# HutD family protein: minibinder interface notes

Trp13 is the most distinctive residue of this site: a broad aromatic side chain on a target loop, with Met11 and Pro12 on one side and Lys14 on the other. Around it lie strands carrying Glu22, Glu27 and Arg35, the chain start at Met1, and Glu153 in a separate loop. The target is a HutD family protein from Rhodobacterales, and the sequence may be one domain of it. The binder is a small protein of three helices and a C-terminal loop. All structures and binding outcomes described here were computed; none was measured.

Target sequence: MRFDAAQIKPMPWKNGGGTTRELAVREGADGMIWRLSLAEIAQNGPFSAFSGLWRVHTIIAGKGLRLYSTDVEREAKPLIPLEFDGGLALEAQLIDGPCRAVNVICDPRYVQVKAQVHQGDFAGQAGDLVLVIDGALHLGRDHFVAAQGCELEAPAQGVAEGTVLHVQIKALKEAM

Starting binder sequence: DSEYYRALRSPRFQRFKRRKLRRYFRDNPPRSRSDERSTAQQLKTELLQEFAEQEGITVEPDGP

Folding the sequences together gives this model.
């Protein structure tokens, strides 16, 4: 399933500090299994909390953010996926100017996710997600540019002429 | 958790969404199961906004 961030209407945050686009979602009988989203982050402010879910946050543009609470402090560095408990009540402070970030939020009862930034020869499995960060991805007959990507419906091979985010999604049990 | 996340997982929204999608696909039969999923995903944001208006709630996220 192909997606293009440019064709998705952004949802503004309550504080006016940015927007979120939902690029892809998989739902099961018990609710959301995973969600892939793209955030434009222009101001300091809270992260949304997702109790019971796991979160992978990857800065794809800008200098990064500091994430903190009373008991937690983490830094989201450019192009380095950061994993944490989605239920944490975190505040974000921009290091130096606005950021764009890709979020994978998932139910760890049903899936395990692993994100990595990748260049060059690409190979993915059915159910994996891919998003072009910069340049292009050639995947069989398909061609993707920045802010475009897909959910793989079958094993696929290709080449990234630039930088892509590859999200591997492994089912732990069948989603109902 | 925000009103956004609570609305998304609420049984009331899920029933509302299922009803709206069933009606939509009755009038617009999907070409495949992949097309059905893709179309439902594209409609989700508009349905959430419609639901929020009917319920008098805010569904804007708190942040990323």
């Amino acid at each position: 399933m192909r997606f293009d961030a440019a064709q998705i209407k952004p949802m503004p945050w309550k504080n006016g500090g940015g927007t979120t686009r939902e690029l892809a979602v998989r739902e099961g009988a018990d609710g959301m299994i995973w969600r892939l989203s793209l955030a434009e982050i222009a101001q300091n402010g809270p992260f949304s909390a997702f109790s019971g879910l796991w979160r992978v946050h990857t800065i794809i543009a800008g200098k990064g953010l500091r994430l903190y609470s009373t008991d937690v402090e983490r830094e989201a560095k450019p192009l380095i996926p950061l994993e944490f408990d989605g239920g944490l009540a975190l505040e974000a402070q921009l290091i130096d100017g606005p950021c764009r970030a890709v979020n994978v939020i998932c139910d760890p009862r049903y899936v395990q996710v692993k994100a990595q930034v990748h260049q060059g020869d690409f190979a993915g499995q059915a159910g994996d997600l891919v998003l072009v960060i910069d340049g292009a991805l050639h995947l069989g007959r398909d061609h993707f540019v920045a802010a475009q990507g897909c959910e793989l419906e079958a094993p696929a091979q290709g080449v990234a002429e630039g930088t892509v985010l590859h999200v591997q999604i492994k089912a732990l049990k069948e989603a109902m | 958790d925000s009103e956004y996340y609570r609305a998304l997982r609420s049984p009331r929204f899920q029933r509302f969404k299922r009803r709206k999608l069933r009606r939509y696909f009755r009038d617009n039969p999907p070409r495949s199961r992949s097309d059905e999923r893709s179309t439902a995903q594209q409609l989700k944001t508009e349905l959430l906004q419609e639901f929020a208006e009917q319920e008098g709630i805010t569904v804007e996220p708190d942040g990323p």

In the starting model, the binder's C-terminal loop lay along the Trp13 loop, while its helix 3 ran past the target's Met1, Glu22 and Val25. Each mutant below was compared with the parent, meaning the best design so far.

## The C-terminal loop at Met11 and Trp13

The first mutant carried glutamate in place of Ser38, on helix 3, and arginine in place of Pro61, in the loop. Once both swaps were in the sequence, affinity was predicted to be lower, so the parent stayed. Pro61 had rested against the target's Met11 and Trp13; Arg61 kept Met11 but traded Trp13 for Thr20. Glu38 touched Met1 and gained a hydrogen bond to the backbone of Arg2. The whole binder also shifted in its pose. Arginine's charge perhaps suited this largely nonpolar patch poorly, though the two swaps were not separated.

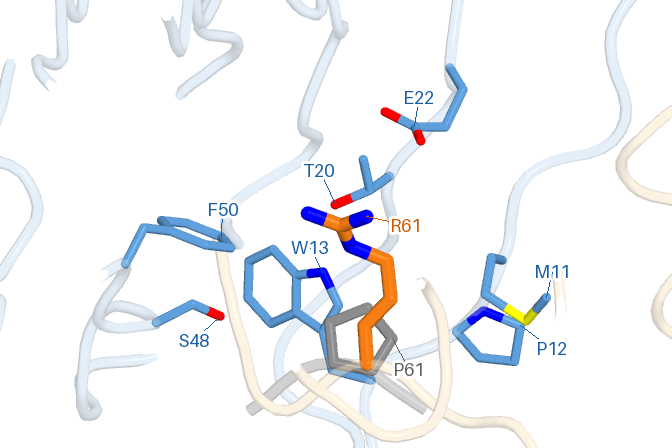
Arginine in place of the binder's Pro61, with the old side chain in gray, the new one in orange and target residues including Met11, Trp13 and Thr20 in blue. Throughout, dashed lines are the polar contacts of just the one model drawn; some don't hold up in repeat predictions, and the text doesn't count them.

The next mutant had methionine in place of Pro61 as its only swap. With it, binding was expected to increase relative to the parent, and it became the new parent. Met61 also left Trp13 for Thr20, but it kept Met11 and the backbone pairing with Lys14, and added backbone pairing with Pro12. Elsewhere, the binder's Tyr5 took over contact with Arg35 from Tyr4, and Arg37 formed a salt bridge with Glu153. A likely reason is that methionine is nonpolar and flexible, a good match for the target's Met11.

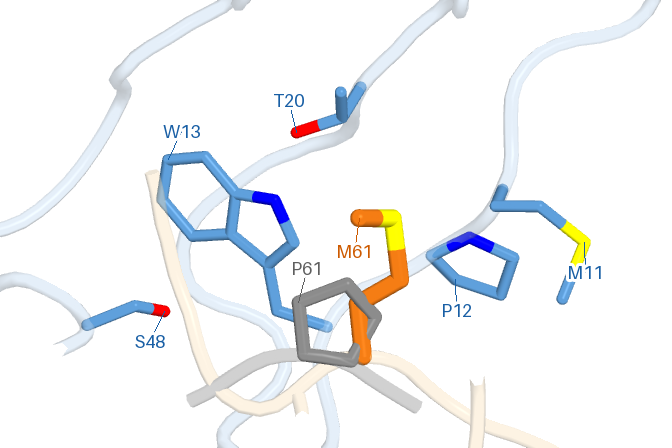
Methionine in place of the binder's Pro61, near the target's Met11, Pro12, Trp13 and Thr20.

## Helix 3 beside Met1 and Glu153

This mutant had methionine in place of Ser34, on helix 3. It probably bound less strongly, according to the model, and was dropped. Ser34 had made only slight contact with the target's Met1, Arg2 and Glu153. Met34 reached Met1 and Glu153 more fully, yet the binder's Gln41 lost its hydrogen bond to Glu22. Perhaps a nonpolar side chain offered little to the charged Glu153, but the contacts do not settle the matter.

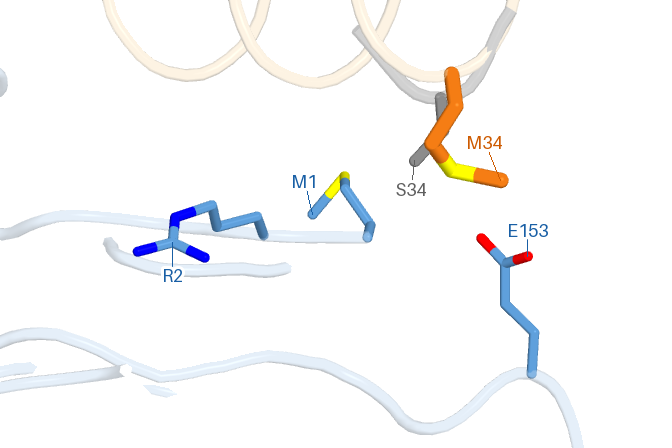
Methionine in place of the binder's Ser34, near the target's Met1, Arg2 and Glu153.

Two swaps followed together: asparagine in place of Glu3, on helix 1, and phenylalanine in place of Arg37, on helix 3. The predicted affinity of this mutant, set against the parent, came out far behind. Glu3 had only brushed the target's Lys14, and Asn3 made no lasting contact. Phe37 kept Met1 and added Ala24, but the salt bridge to Glu153 was gone, as were Gln41's hydrogen bonds to Glu22. Phenylalanine has no charge to pair with Glu153, which may account for part of the large drop.

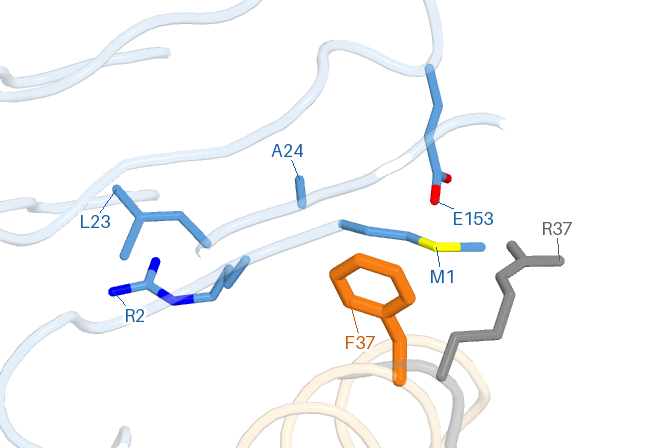
Phenylalanine in place of the binder's Arg37, near the target's Met1, Ala24 and Glu153.

## Helix 3 and the loop together

Logged next: phenylalanine in place of Gln41, on helix 3, with glutamate in place of Met61, in the loop. Predicted affinity for the target worsened. Phe41 spread over Glu22, Leu23, Ala24 and Val25 but gave up the hydrogen bonds Gln41 had made to Glu22. Glu61 kept its neighbors and even gained a salt bridge with the target's Arg35. The losses at position 41 may have mattered, since phenylalanine's side chain cannot form such hydrogen bonds; the pair leaves this open.

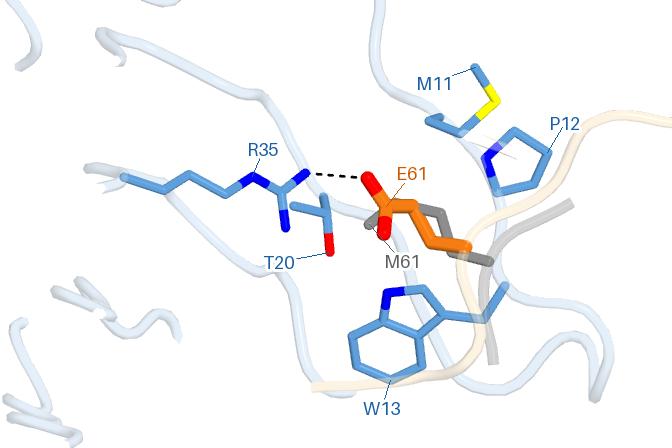
Glutamate in place of the binder's Met61, near the target's Met11, Trp13, Thr20 and Arg35.

A note on lysine in place of Tyr4, on helix 1, and histidine in place of Gln49, near the end of helix 3: predicted binding went down. Lys4 still lay against the target's Met11, as Tyr4 had. His49 stayed beside Lys9 and Met11 but lost Gln49's hydrogen bond to Lys9. The charged lysine may have been a poorer neighbor for Met11 than the aromatic tyrosine, but neither swap was tested alone here.

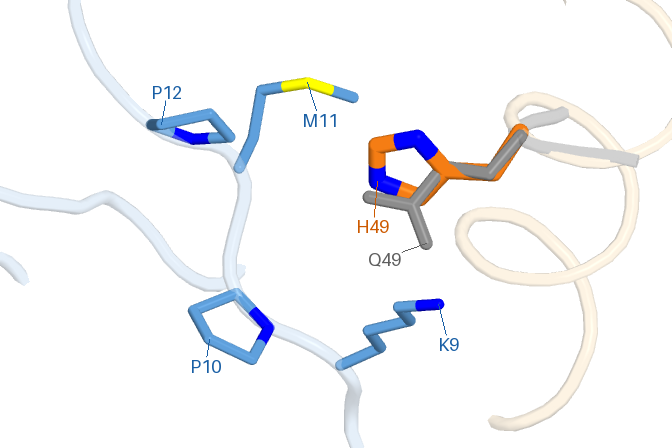
Histidine in place of the binder's Gln49, near the target's Lys9, Pro10, Met11 and Pro12.

The following mutant combined alanine in place of Ser34 with glycine in place of Asp62, in the loop. Once these were in the sequence, affinity was predicted to be lower. Ala34 lost Ser34's slight contacts, while Gly62 kept only marginal contact with Trp13 and Ser48 and lost Asp62's salt bridge to the target's Lys14. A new salt bridge from the binder's Asp1 to Arg35 did not make up the difference. Glycine has no charged side chain to offer Lys14, a plausible part of the cost.

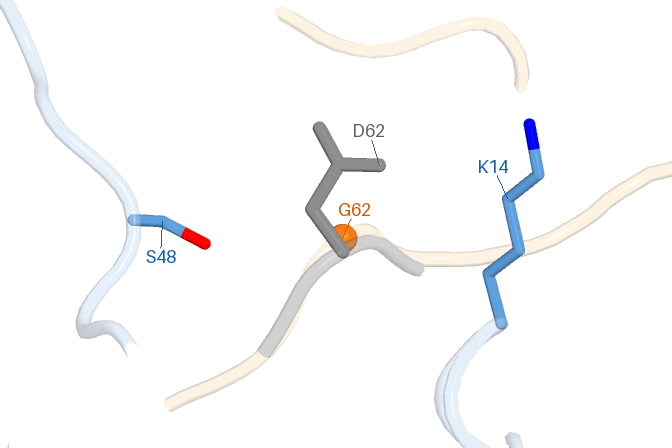
Glycine in place of the binder's Asp62, near the target's Lys14 and Ser48.

Next came glutamate in place of Ser34 together with phenylalanine in place of Met61. Binding was expected to decrease relative to the parent. Phe61 held the same target neighbors as Met61, Met11 and Thr20, and the same backbone pairing. Glu34, by contrast, sat near the target's Glu153. Repulsion between these negative charges is the likelier cause, although the swaps came as a pair.

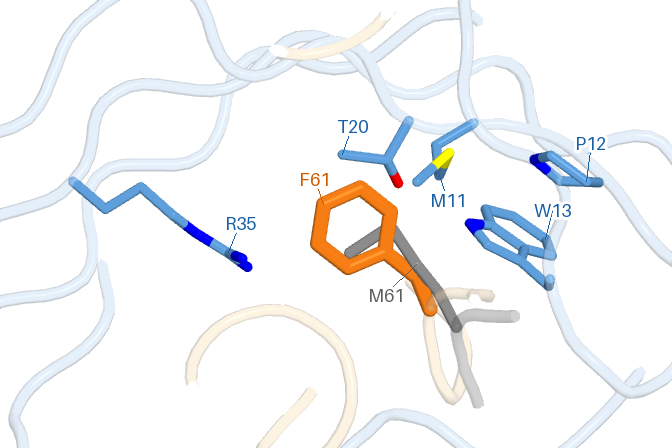
Phenylalanine in place of the binder's Met61, near the target's Met11, Pro12, Trp13 and Thr20.

Another mutant had asparagine in place of both Gln49 and Met61. It probably bound far less strongly, by the model's estimate. The prediction did not settle on a trustworthy arrangement, so the new contacts cannot be read. Gln49 had held Lys9, and Met61 had covered Met11 and Thr20. Asparagine is smaller than either and, unlike methionine, polar, which may have weakened both anchors.

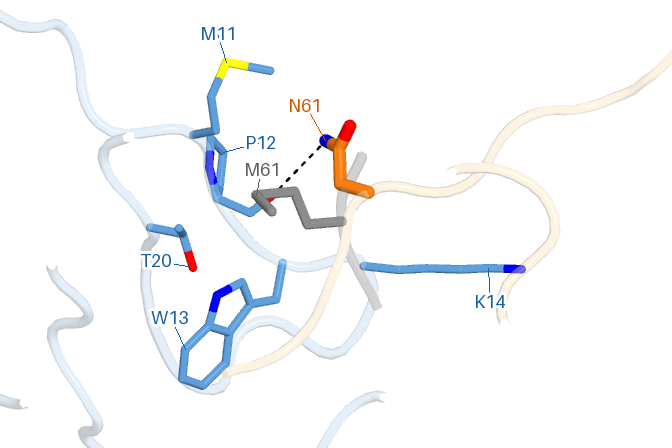
Asparagine in place of the binder's Met61, near the target's Met11, Pro12, Trp13 and Thr20.

## Helix 1 and the loop beside Lys14

This mutant had arginine in place of Tyr5, on helix 1, and tryptophan in place of Glu60, in the loop. Its predicted affinity, set against the parent, came out ahead, and it became the new parent. Tyr5 had contacted the target's Arg35; Arg5 instead formed a salt bridge with Glu27 and touched Met32. Glu60 had met only Lys14, whereas Trp60 covered Pro12, Trp13 and Lys14. Opposite charges at Glu27 and a larger aromatic surface at Trp13 both fit the gain, but their shares were unknown. The binder's Tyr4 also gained a hydrogen bond to Glu22.

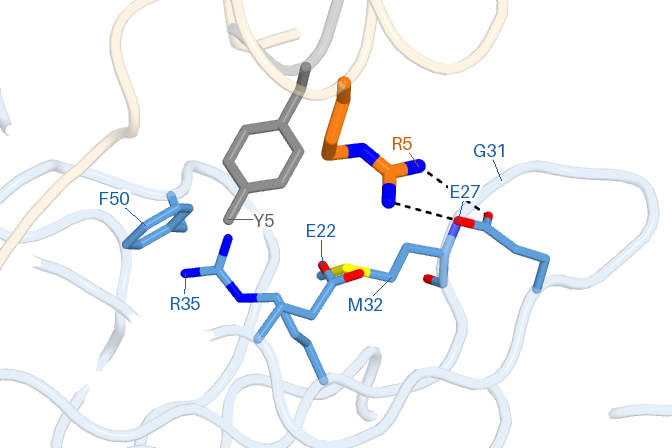
Arginine in place of the binder's Tyr5, near the target's Glu22, Glu27, Met32 and Arg35.

## Glu153 and the loop revisited

Logged again, now in the new parent: methionine in place of Ser34. Predicted affinity for the target was maintained, about level, and the parent was kept. Ser34 now made a hydrogen bond to Glu153, which Met34 exchanged for contact with Met1. The binder's Arg37 also lost its salt bridge to Glu153. Nonpolar contact may have offset the lost polar ones, so the effect of this swap appeared to depend on its surroundings.

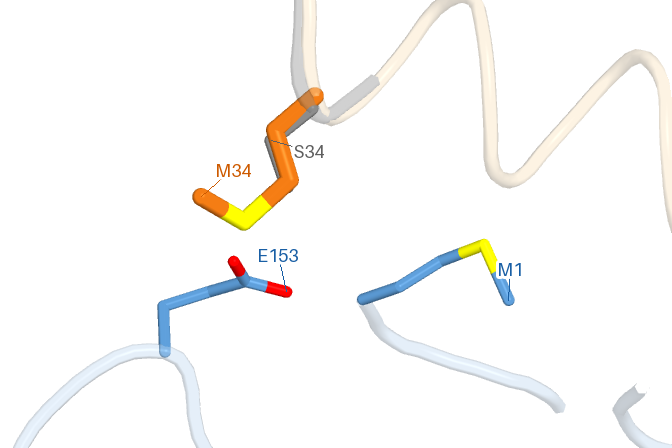
Methionine in place of the binder's Ser34 in the later parent, near the target's Met1 and Glu153.

A note on threonine in place of Trp60, tried alone: predicted binding went down. Thr60 kept Pro12 and Lys14 but lost the target's Trp13, and the binder's Met61 let go of Trp13 too. Threonine is smaller and not aromatic, which probably explains the loss. This single swap supported tryptophan at position 60 in its own right.

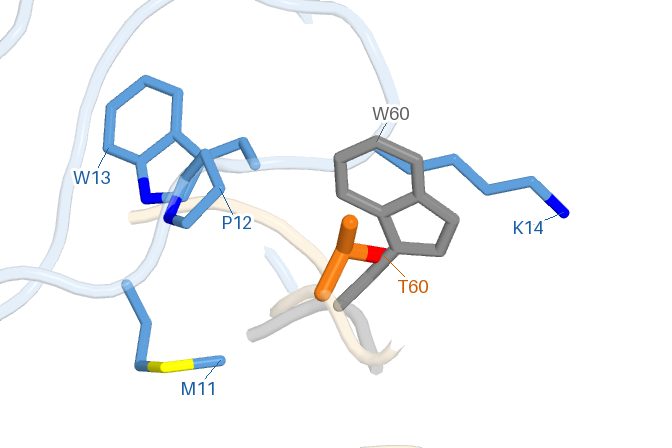
Threonine in place of the binder's Trp60, near the target's Met11, Pro12, Trp13 and Lys14.

Two loop swaps came next, tyrosine in place of Val59 and glutamate in place of Asp62. With both in the sequence, affinity was predicted to be lower. In this parent, Asp62 paired with the target's Arg35 and lay against Phe50; Glu62 kept both and added a hydrogen bond from its backbone to Trp13. Tyr59 had only a faint hold on Met11, which Val59 had contacted properly. Tyrosine's bulk may have fitted poorly there, but the pair hides which swap cost more.

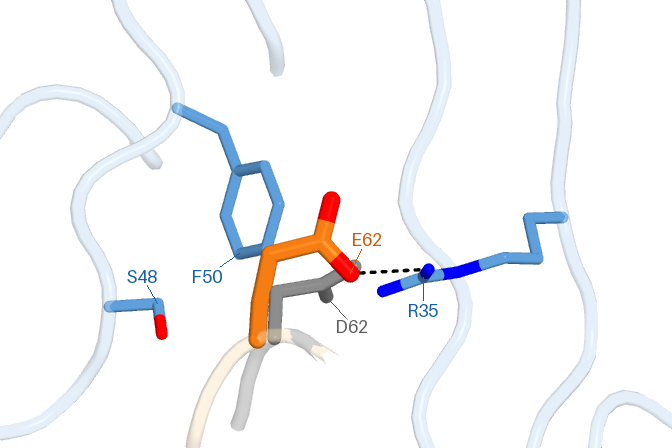
Glutamate in place of the binder's Asp62, near the target's Arg35, Ser48 and Phe50.

The next mutant had glutamate in place of Trp60 and phenylalanine in place of Met61. Binding was expected to decrease by a large margin relative to the parent. Glu60 touched only Lys14, giving up Pro12 and Trp13. Phe61 kept Met61's neighbors and added Arg35. Losing the aromatic side chain beside Trp13 was probably a major part of the cost, though phenylalanine's share could not be separated.

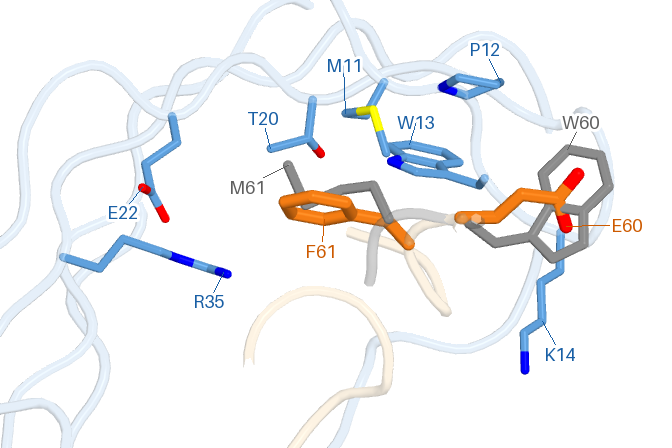
Glutamate in place of the binder's Trp60 and phenylalanine in place of Met61, near the target's Met11, Pro12, Trp13, Lys14 and Arg35.

## Helix 3 toward Gln7 and Lys9

This mutant carried histidine in place of Gln42 and tryptophan in place of Phe51, both on helix 3. It probably bound more strongly, in the model's view, and became the new parent. Gln42 had touched the target's Ile8 and hydrogen-bonded to the backbone of Asp4. His42 kept both, added contact with Phe3 and Gln7, and hydrogen-bonded to Gln7. Position 51 had no lasting target contact before or after. Histidine can combine ring contact with hydrogen bonding, a likely source of the gain, but Trp51's effect was not isolated.

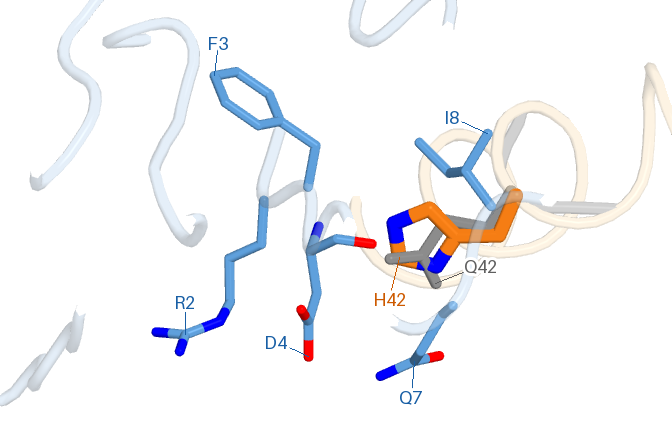
Histidine in place of the binder's Gln42, near the target's Phe3, Asp4, Gln7 and Ile8.

Then came leucine in place of Gln49, alone. Its predicted affinity, set against the parent, came out about even, and the parent stayed. Leu49 still covered Lys9 and Met11 but lost the hydrogen bond to Lys9. The binder's Leu48 newly touched Met11. Nonpolar contact may have compensated for the missing bond.

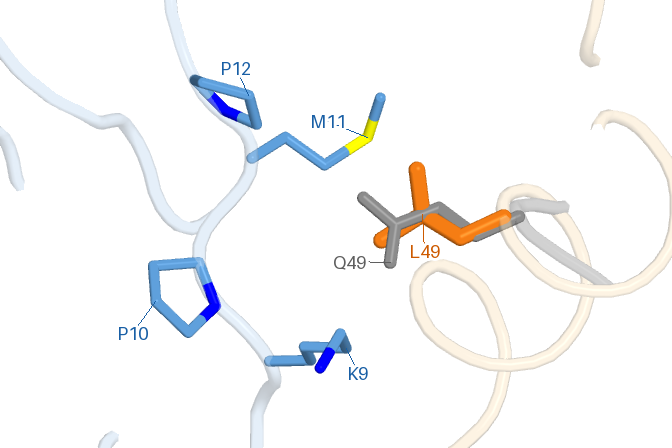
Leucine in place of the binder's Gln49, near the target's Lys9, Pro10, Met11 and Pro12.

## The finished interface

The best design overall was the parent with His42 and Trp51, which also carried Arg5, Trp60 and Met61. It was predicted to bind far better than the start, with a confidently modelled interface.

Final binder sequence: DSEYRRALRSPRFQRFKRRKLRRYFRDNPPRSRSDERSTAQHLKTELLQEWAEQEGITVWMDGP

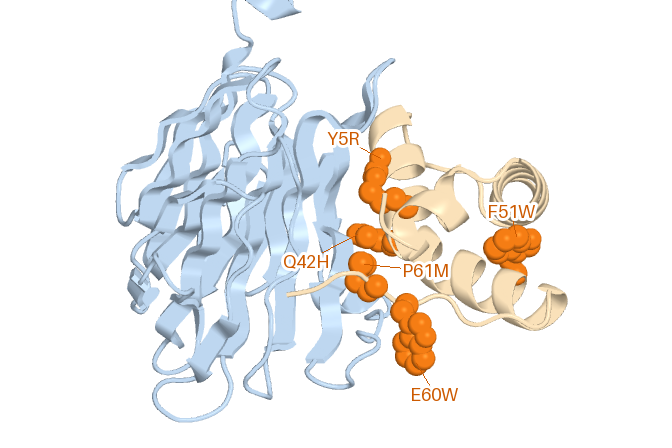
The whole final complex, target in pale blue and binder in pale orange, with side chains that differ from the start as orange spheres.

## What this target wants from a binder

The predictions favor a loop that covers Met11 and Trp13 with nonpolar and aromatic side chains. Position 60 wanted tryptophan: threonine alone was worse, and glutamate was far worse in a pair. Position 61 favored methionine over proline in a direct test; arginine, glutamate, asparagine and phenylalanine there all appeared in weaker designs, but always with a second swap. Aspartate at position 62 is worth keeping for its pairing with Lys14 or Arg35, although glycine and glutamate were never tested alone.

On the helices, charge should be matched. Arg5 faced Glu27 and Arg37 faced Glu153, each supported only by paired swaps. A negative side chain at position 34, near Glu153, is best avoided; serine was a safe choice, while methionine ranged from worse to level. Gln41 suited Glu22, and His42 suited the stretch from Phe3 to Ile8, again with paired evidence. Position 49 seemed to need enough side chain to cover Lys9 and Met11, since glutamine and leucine came out even.